Target, 5-formyltetrahydrofolate cyclo-ligase from Pseudomonadota: MGFKLETVENLSEWKKHQRKRLISARENIPEKTHWEWSQAISGNLMQKLPNPQKMIIGIYCPFRGEYDPRSIARYLIQNGATLALPEIIGKDTPLCFREWSIDTPMKNGAYDIPIPVDTQIVRPDAVIIPMVGFDQRGYRLGYGSGFFDRTLASYQRQPLSLGVAFEMQRLEDTYPQAHDIAMHYVITETGNFQTKNY

Starting nanobody, numbered sequentially along the chain: QVQLVESGGGLVQAGGSLRLSCAASGSRLSTYLIGWYRQAPGKQRDFLAVIIPWDNAAYADSVKGRFTISRDNAKNTAYLQMNSLKVEDTAVYYCAARYRFGREDRYWGQGTQVTVSS

In silico complex, binder last:
């Protein structure tokens, strides 16, 4: 296993291959199963966020077969949380989180990416983070840009990091680099596990 | 990969209405940012509207109040409702799909012609 990944080039190509494979597998989940598994993940997330009142919680727009966070978002809004969406502010820089809700007016932003009109940049108490792959230690394989690792590293006090994925996206090892940051919890449709103390 | 096909274009009188459709295959449209654009002859492709998976939408100032973007996830189709059409709305209309973060390839349809006559 380790001897197959002796160089940075070999590791980079392995990760690229794993991303392609895992995204393709996720996209091929039948629609009914995807819905059922997303509902299960939402339920397991609620167990980790039982009292979301007045919390600021980062969420995301689902992409290419990711867990569908609509149920958890409605639960959080109904229970008094403020939601925020991540926003790219520059190449190789940390993301920021901007306050958002289902009824927030939007305007066209850079690269025709819509942004909320007149809402604040906020610091989340918790962030729900999609993962292309994950391992038992809570390290994620993302899309390869490093935005979330840089973002988590930029906070003086870490938000609660809740990594979400389907169980099929589990890897034996993600081969994390020294600067990669493990999630506090990993949540799948089969349950959740804590990987480090919050 | 997502594949997109626009339809619903045609000839319409000024002041009239059209609804454009953007049918998707190969992927679920509901997981993309969906935009509508247009290109008049000799001009650059102009942004018109975008809708995110959460159904929030944004519009260019030139069409705000006249055009409405929407989608029907059950039909895997996005729409552009165009009202109060003007001669300057004459163009080829394109839908596009993209991811909100980083990986910024847009997947374009072939386009559908809209012609507004006075």
């Amino acid at each position: 296993m380790g001897f197959k990944l002796e160089t940075v080039e070999n590791l980079s190509e392995w990760k690229k291959h794993q991303r392609k494979r895992l995204i393709s597998a996720r996209e091929n989940i039948p629609e009914k199963t995807h819905w059922e598994w997303s509902q299960a993940i939402s339920g397991n997330l609620m167990q980790k966020l039982p009292n979301p009142q007045k919390m600021i919680i980062g969420i995301y727009c689902p992409f290419r077969g990711e867990y569908d966070p609509r149920s958890i978002a409605r639960y959080l809004i109904q229970n008094g949380a403020t939601l925020a969406l991540p926003e790219i502010i520059g190449k190789d820089t940390p993301l920021c989180f901007r306050e958002w809700s289902i009824d927030t007016p939007m305007k066209n932003g850079a690269y025709d990416i819509p942004i909320p009109v007149d809402t604040q940049i906020v610091r989340p108490d918790a962030v729900i983070i999609p993962m292309v792959g994950f391992d038992q230690r809570g390290y994620r394989l993302g899309y390869g840009s490093g935005f979330f690792d840089r973002t988590l590293a930029s906070y003086q006090r870490q938000p609660l990091s809740l990594g979400v994925a389907f169980e099929m996206q589990r890897l034996e090892d993600t081969y994390p680099q020294a600067h990669d940051i493990a999630m506090h919890y990993v949540i799948t449709e089969t349950g959740n596990f804590q990987t480090k103390n919050y | 990969q997502v594949q997109l096909v626009e339809s619903g274009g045609g000839l319409v009188q000024a002041g009239g209405s059209l609804r454009l459709s953007c049918a998707a295959s190969g992927s679920r449209l509901s997981t993309y940012l969906i935009g509508w654009y247009r290109q008049a002859p000799g001009k650059q492709r102009d942004f018109l509207a975008v809708i995110i998976p959460w159904d929030n939408a944004a519009y260019a100032d030139s069409v705000k109040g006249r055009f409405t973007i929407s989608r029907d996830n059950a039909k895997n189709t996005a729409y552009l409702q165009m009202n109060s059409l003007k001669v300057e709305d004459t163009a080829v209309y394109y839908c596009a799909a993209r991811y909100r973060f980083g990986r910024e390839d847009r997947y374009w349809g072939q386009g559908t012609q809209v012609t507004v006559s006075s």

All structures and outcomes were computed, with each effect judged by a prediction model's score for the interface and nothing measured in the laboratory.

## Tyr32 to Gly

The first mutant changed binder Tyr32 to Gly, removing a CDR1 ring that lay against Phe63 and Arg64 in a target loop. The predicted effect was negative, and the starting design remained the baseline. Gly32 only grazed target Pro62. Binder Tyr99 picked up Arg64, but apparently could not make up for the missing aromatic surface.

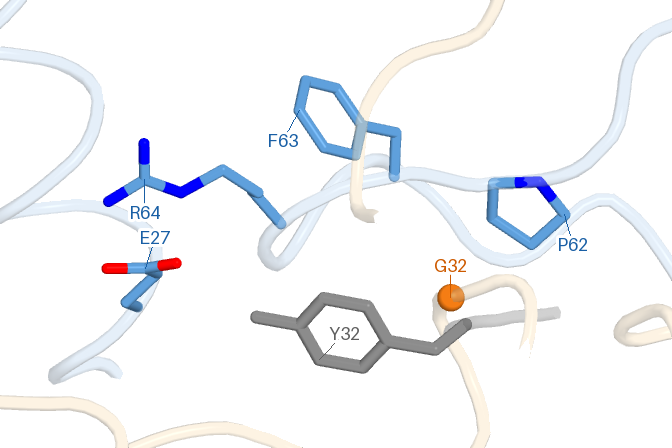
Tyr32 to Gly near target Glu27, Pro62, Phe63 and Arg64, with the old side chain gray, the new one orange and target residues blue. Only one of the repeated predictions is pictured each time, with dashes for its possible hydrogen bonds; the text counts only contacts that most of the models share.

## Tyr32 to Arg

Changing Tyr32 to Arg offered target Phe63 and Arg64 a long, charged side chain in place of the ring. This mutant was inferior by the score and was dropped. Arg32 found no stable partner, and binder Thr31 lost Phe63. Since both substitutions fell short, the site probably favored a ring over length or flexibility.

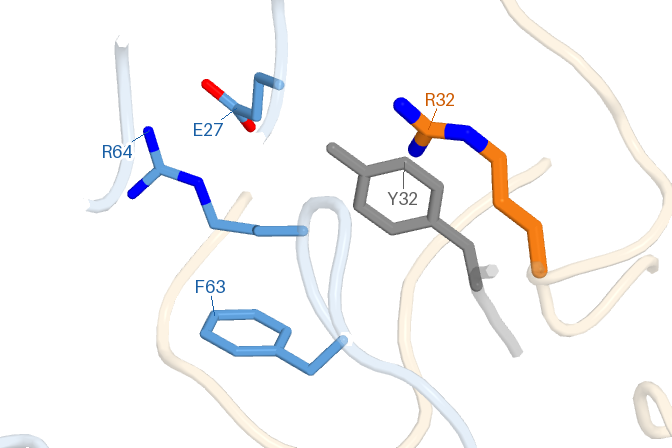
Tyr32 to Arg, with target Glu27, Phe63 and Arg64.

## Arg98 to Tyr

In CDR3, Arg98 to Tyr replaced a residue that hydrogen-bonded to the backbone of target Tyr111. The modelled interface improved, making this the new baseline. Tyr98 bonded to the backbone of target Asp112 and rested against that residue, while binder Arg103 gained contact with Tyr111. A rigid ring tipped with a hydroxyl may have suited this strand by providing packing and a hydrogen bond together.

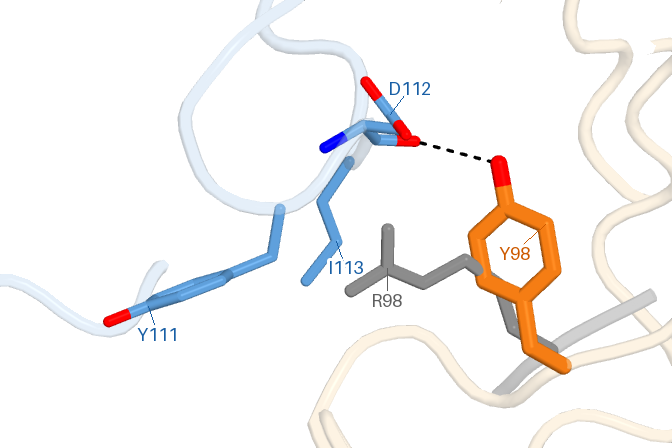
Arg98 to Tyr beside target Tyr111, Asp112 and Ile113.

## Trp54 to Tyr, Arg100 to Ala

This mutant paired Trp54 to Tyr with Arg100 to Ala. In CDR2, Trp54 occupied a pocket of target Ile59, Pro69, Arg70, Ala73 and Trp100, bonding to the Tyr60 backbone. Arg100 touched target Cys61 and bonded to the backbones of Pro86 and Pro114.

The pair was superior by the score, and both mutations were kept. Tyr54 preserved the pocket contacts and added packing on Tyr60 and Cys61, while Ala100 hardly reached the target. Removing a bulky charge from largely nonpolar surroundings may have helped, though neither mutation was tested alone.

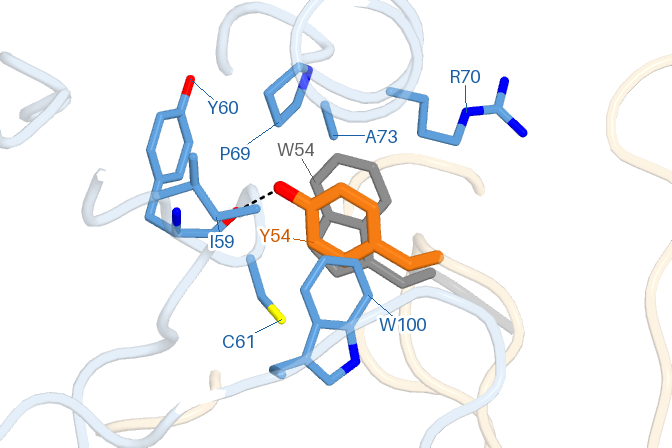
Trp54 to Tyr among target Ile59, Tyr60, Cys61, Pro69, Arg70, Ala73 and Trp100.

## Thr31 to Ser, Ile52 to Val, Tyr54 to Trp

Thr31 to Ser and Ile52 to Val each removed a methyl group, while Tyr54 to Trp enlarged the pocket ring. Thr31 had packed and hydrogen-bonded along the target loop from Pro62 to Gly65, and Ile52 had touched target Cys61 and Pro114.

The modelled interface deteriorated sharply, and the baseline stood. Val52 kept its partners, but Ser31 retained only a backbone bond to Arg64, and Trp54 missed the Tyr60 bond. Because tryptophan had fitted earlier, its poorer seating may have followed from the other mutations.

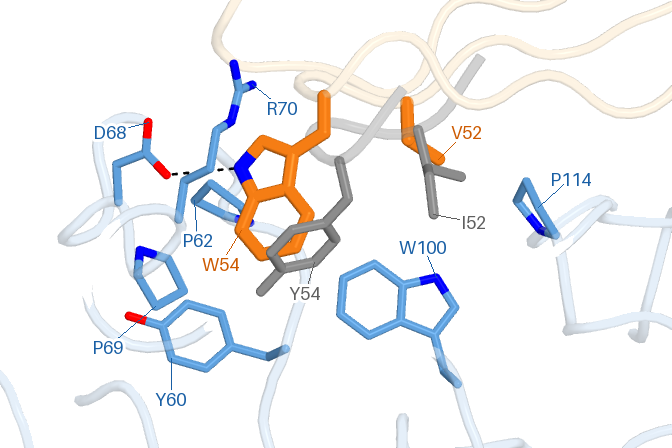
Tyr54 to Trp and Ile52 to Val, with target Tyr60, Pro62, Asp68, Pro69, Arg70, Trp100 and Pro114.

## Val50 to Arg, Tyr54 to His, Asp105 to Asn

Val50 to Arg, Tyr54 to His and Asp105 to Asn altered the residues touching target Pro114, the pocket and Phe63, respectively. The predicted effect was strongly negative, and all three were discarded. No reliable binding arrangement emerged. A charge against proline and a smaller, more polar pocket ring were plausible causes, but could not be separated.

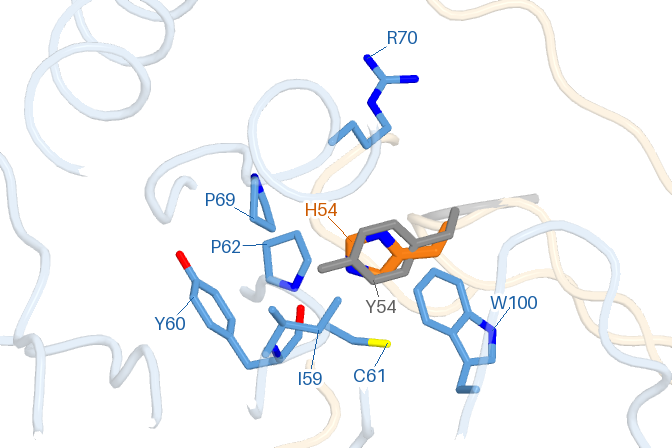
Tyr54 to His, laid onto the earlier design's pose, with target Ile59, Tyr60, Cys61, Pro69, Arg70 and Trp100.

## Leu33 to Phe, Arg103 to Asn

Leu33 to Phe enlarged a CDR1 residue touching target Cys61 and Ile113, and Arg103 to Asn shortened a CDR3 residue lying on target Tyr111. This mutant was far inferior by the score and was set aside. Neither new residue held a consistent contact, and binder Thr31 lost bonds to Arg64 and Gly65. Phenylalanine may have been too bulky, or asparagine too short and polar.

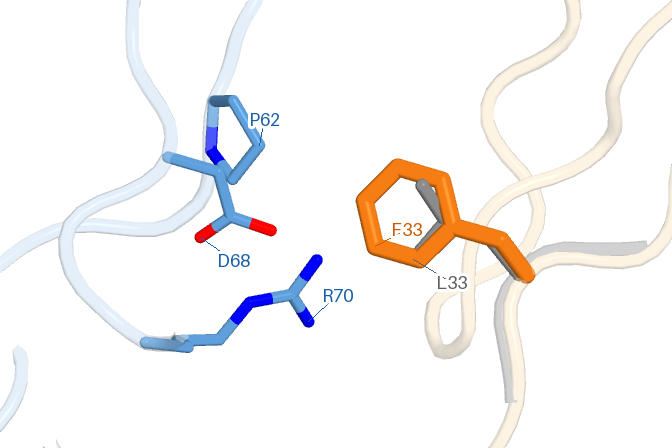
Leu33 to Phe, with the old binder laid onto the new pose, near target Pro62, Asp68 and Arg70.

## Tyr99 to Val

Tyr99 to Val removed a CDR3 ring that contacted target Phe63 and Tyr143. The modelled interface deteriorated severely, leaving the baseline unchanged. The mutant could not be placed on the target with confidence. As this mutation came alone, it suggested that the ring was an anchor, spanning two aromatic partners beyond the reach of a short, branched side chain.

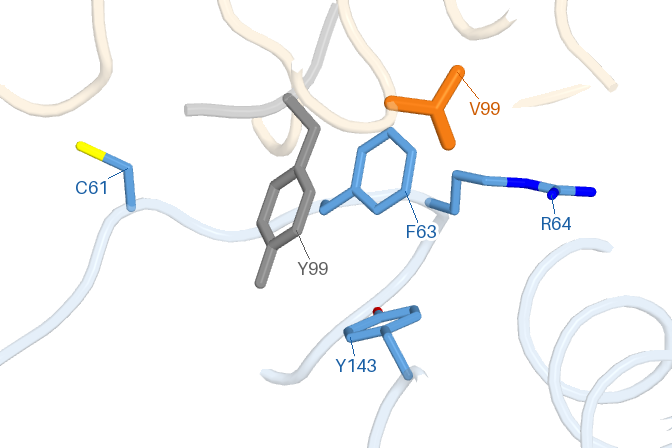
Tyr99 to Val, laid onto the earlier design's pose, with target Cys61, Phe63, Arg64 and Tyr143.

## Pro53 to Trp

Pro53 to Trp put a large ring where a compact CDR2 residue met target Cys61 and Pro62. The predicted effect was large and negative, so proline stayed. Trp53 entered the pocket and bonded to the Tyr60 backbone, while binder Tyr54 lost that bond and its packing on Tyr60 and Cys61. The two rings appeared to compete for one site, and the loop may also have missed proline's rigidity.

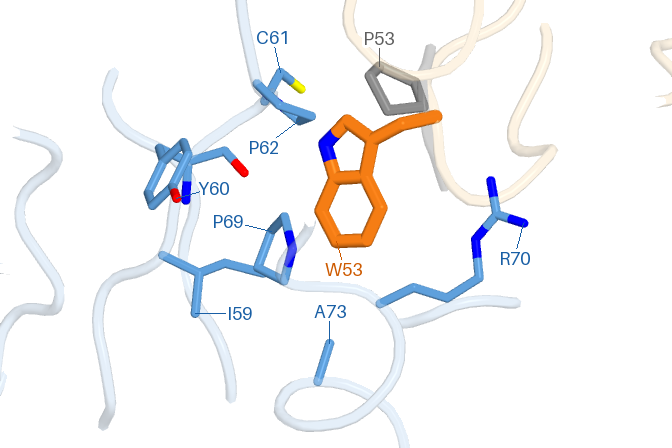
Pro53 to Trp among target Ile59, Tyr60, Cys61, Pro62, Pro69, Arg70 and Ala73.

## Tyr54 to Trp, Ala57 to Thr, Arg103 to Leu

Tyr54 to Trp was combined with Ala57 to Thr and Arg103 to Leu. Tyr54 filled the pocket, Ala57 brushed target Met106, and Arg103 rested on target Tyr111. The modelled interface improved, and all three mutations entered the baseline.

Trp54 kept the Tyr60 bond this time, and Thr57 remained peripheral. Leu103 packed against Lys91 and Phe147 as well as Tyr111. A nonpolar side chain plausibly suited those rings and the lysine's hydrocarbon stem, although its contribution was not isolated.

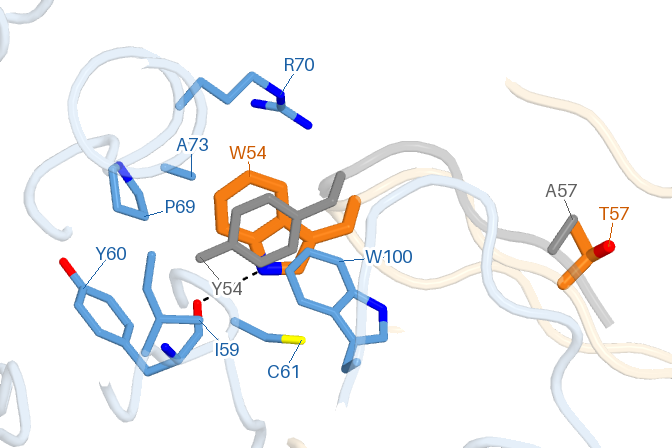
Tyr54 to Trp and Ala57 to Thr, with target Ile59, Tyr60, Cys61, Pro69, Arg70, Ala73 and Trp100.

## Ser27 to Ala, Tyr98 to Phe, Leu103 to Tyr

Ser27 to Ala and Tyr98 to Phe removed hydroxyls from residues bonded to target Glu27 and the Asp112 backbone, respectively. Leu103 to Tyr enlarged the residue against target Lys91, Tyr111 and Phe147.

By the score this mutant was much inferior, and it was not retained. Both hydrogen bonds vanished, and Phe98 scarcely met the target. Tyr103 kept Tyr111 but exchanged Lys91 and Phe147 for Ile88. Any of these losses could have contributed.

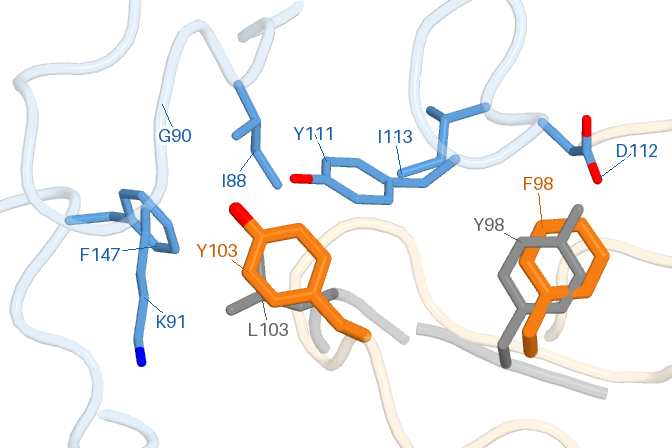
Leu103 to Tyr and Tyr98 to Phe, with target Ile88, Lys91, Tyr111, Asp112, Ile113 and Phe147.

## Trp54 to Phe

Trp54 to Phe placed a ring with no hydrogen-bond donor in the pocket, where tryptophan bonded to the target Tyr60 backbone. The predicted effect was essentially neutral, and the baseline kept tryptophan. Phe54 lost that bond and the Ala73 contact but preserved most of the packing. Aromatic filling therefore seemed to matter more than the bond.

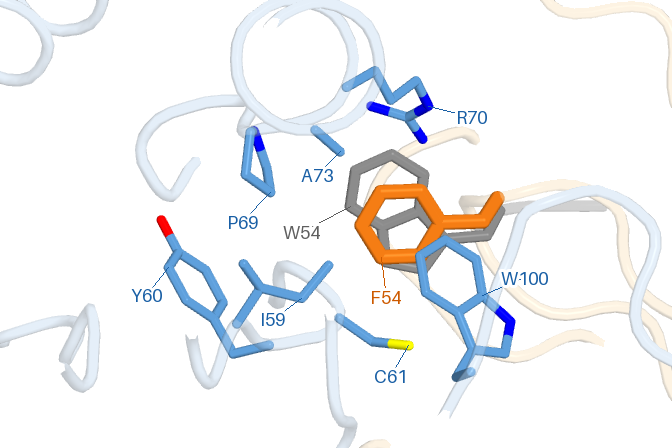
Trp54 to Phe among target Ile59, Tyr60, Cys61, Pro69, Arg70, Ala73 and Trp100.

## Leu33 to Asn, Ala100 to Leu

Leu33 to Asn made the residue against target Ile113 polar, while Ala100 to Leu enlarged one that only skimmed target Ile88 and Ile113. The modelled interface deteriorated greatly, and neither was kept. Leu100 packed on Pro86, Ile88 and Ile113, but Asn33 made only faint contact, and binder Leu103 lost Lys91. An amide beside isoleucine or crowding within CDR3 may have outweighed the added packing.

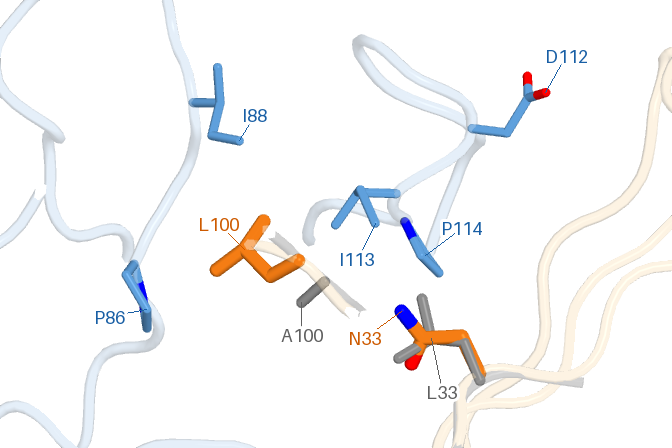
Ala100 to Leu and Leu33 to Asn, with target Pro86, Ile88, Asp112, Ile113 and Pro114.

## Thr31 to Phe, Val50 to Met, Ala100 to Leu

Thr31 to Phe, Val50 to Met and Ala100 to Leu all added bulk. Thr31 touched target Phe63 and bonded to the Arg64 backbone, Val50 met Pro114, and Ala100 lay near Ile88 and Ile113.

The mutant was inferior by the score, so the baseline held. Phe31 spread over His34 and Pro62 to Gly65 but kept only its main-chain bond to Arg64. Met50 still touched Pro114, and Leu100 packed on Pro86 and Ile113. Binder Tyr98 lost its packing on Asp112, suggesting that the extra bulk disturbed the existing fit.

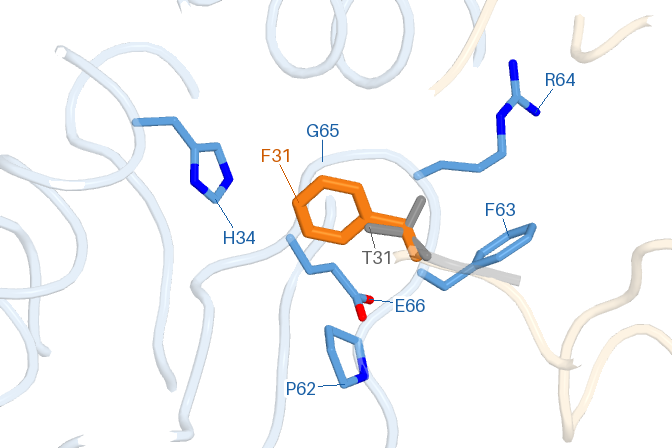
Thr31 to Phe beside target His34, Pro62, Phe63, Arg64, Gly65 and Glu66.

## Thr31 to Val, Pro53 to Phe, Tyr107 to Phe

Thr31 to Val and Tyr107 to Phe removed hydroxyls from a residue bonded to the target Arg64 backbone and one that merely brushed Arg64. Pro53 to Phe replaced the proline against target Cys61 and Pro62.

The predicted effect was negative, and the mutant was dropped. Phe53 added packing on Asp68, Pro69 and Arg70, but Val31 lost its bonds, Phe107 had no lasting contact, and binder Tyr32 left Phe63 and Arg64. The loosened CDR1 contacts were a likely cost.

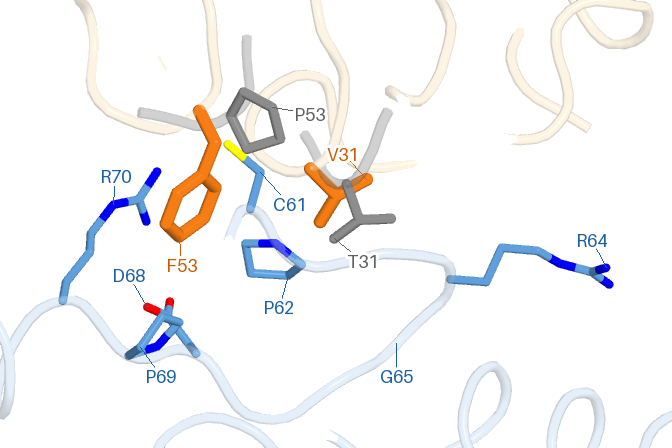
Pro53 to Phe and Thr31 to Val, with target Cys61, Pro62, Arg64, Gly65, Asp68, Pro69 and Arg70.

## What the predictions favored

The best design carried Ala57 to Thr, Arg98 to Tyr, Arg100 to Ala and Arg103 to Leu, with position 54 restored to tryptophan. It was far superior to the start by the score, and its interface was predicted with confidence.

Final nanobody: QVQLVESGGGLVQAGGSLRLSCAASGSRLSTYLIGWYRQAPGKQRDFLAVIIPWDNTAYADSVKGRFTISRDNAKNTAYLQMNSLKVEDTAVYYCAAYYAFGLEDRYWGQGTQVTVSS

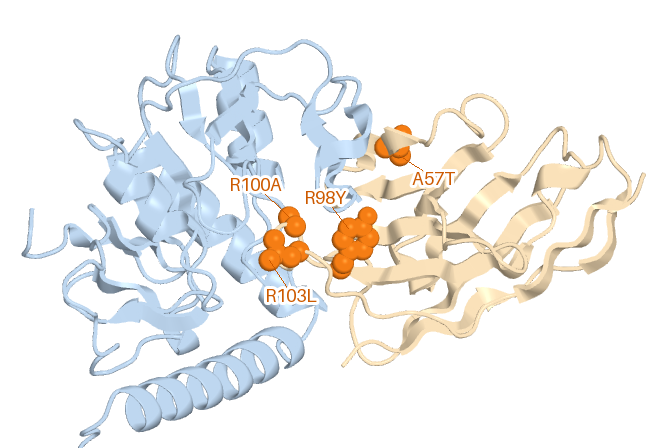
The final complex, with the target pale blue, the binder pale orange and side chains that differ from the start as orange spheres.

The predictions favored aromatic side chains at binder positions 32 and 99 against target Phe63, and at 54 in the pocket beside Trp100, where tryptophan, tyrosine and phenylalanine could each serve. Tyrosine was preferred at 98, packing and bonding at target Asp112. Binder Asn56, Phe101 and Arg106 supplied hydrogen bonds, nonpolar packing and a salt bridge, respectively, but were never varied.

Evidence from combined mutations, which was less certain, favored threonine at 31 for the Arg64 backbone, leucine at 33 and 103 for nonpolar patches, and alanine at 100. The predictions argued against stripping the ring from 32 or 99, replacing Pro53 with a large aromatic residue, putting polar groups on the nonpolar patches, and adding bulk that gained contacts at a neighbor's expense.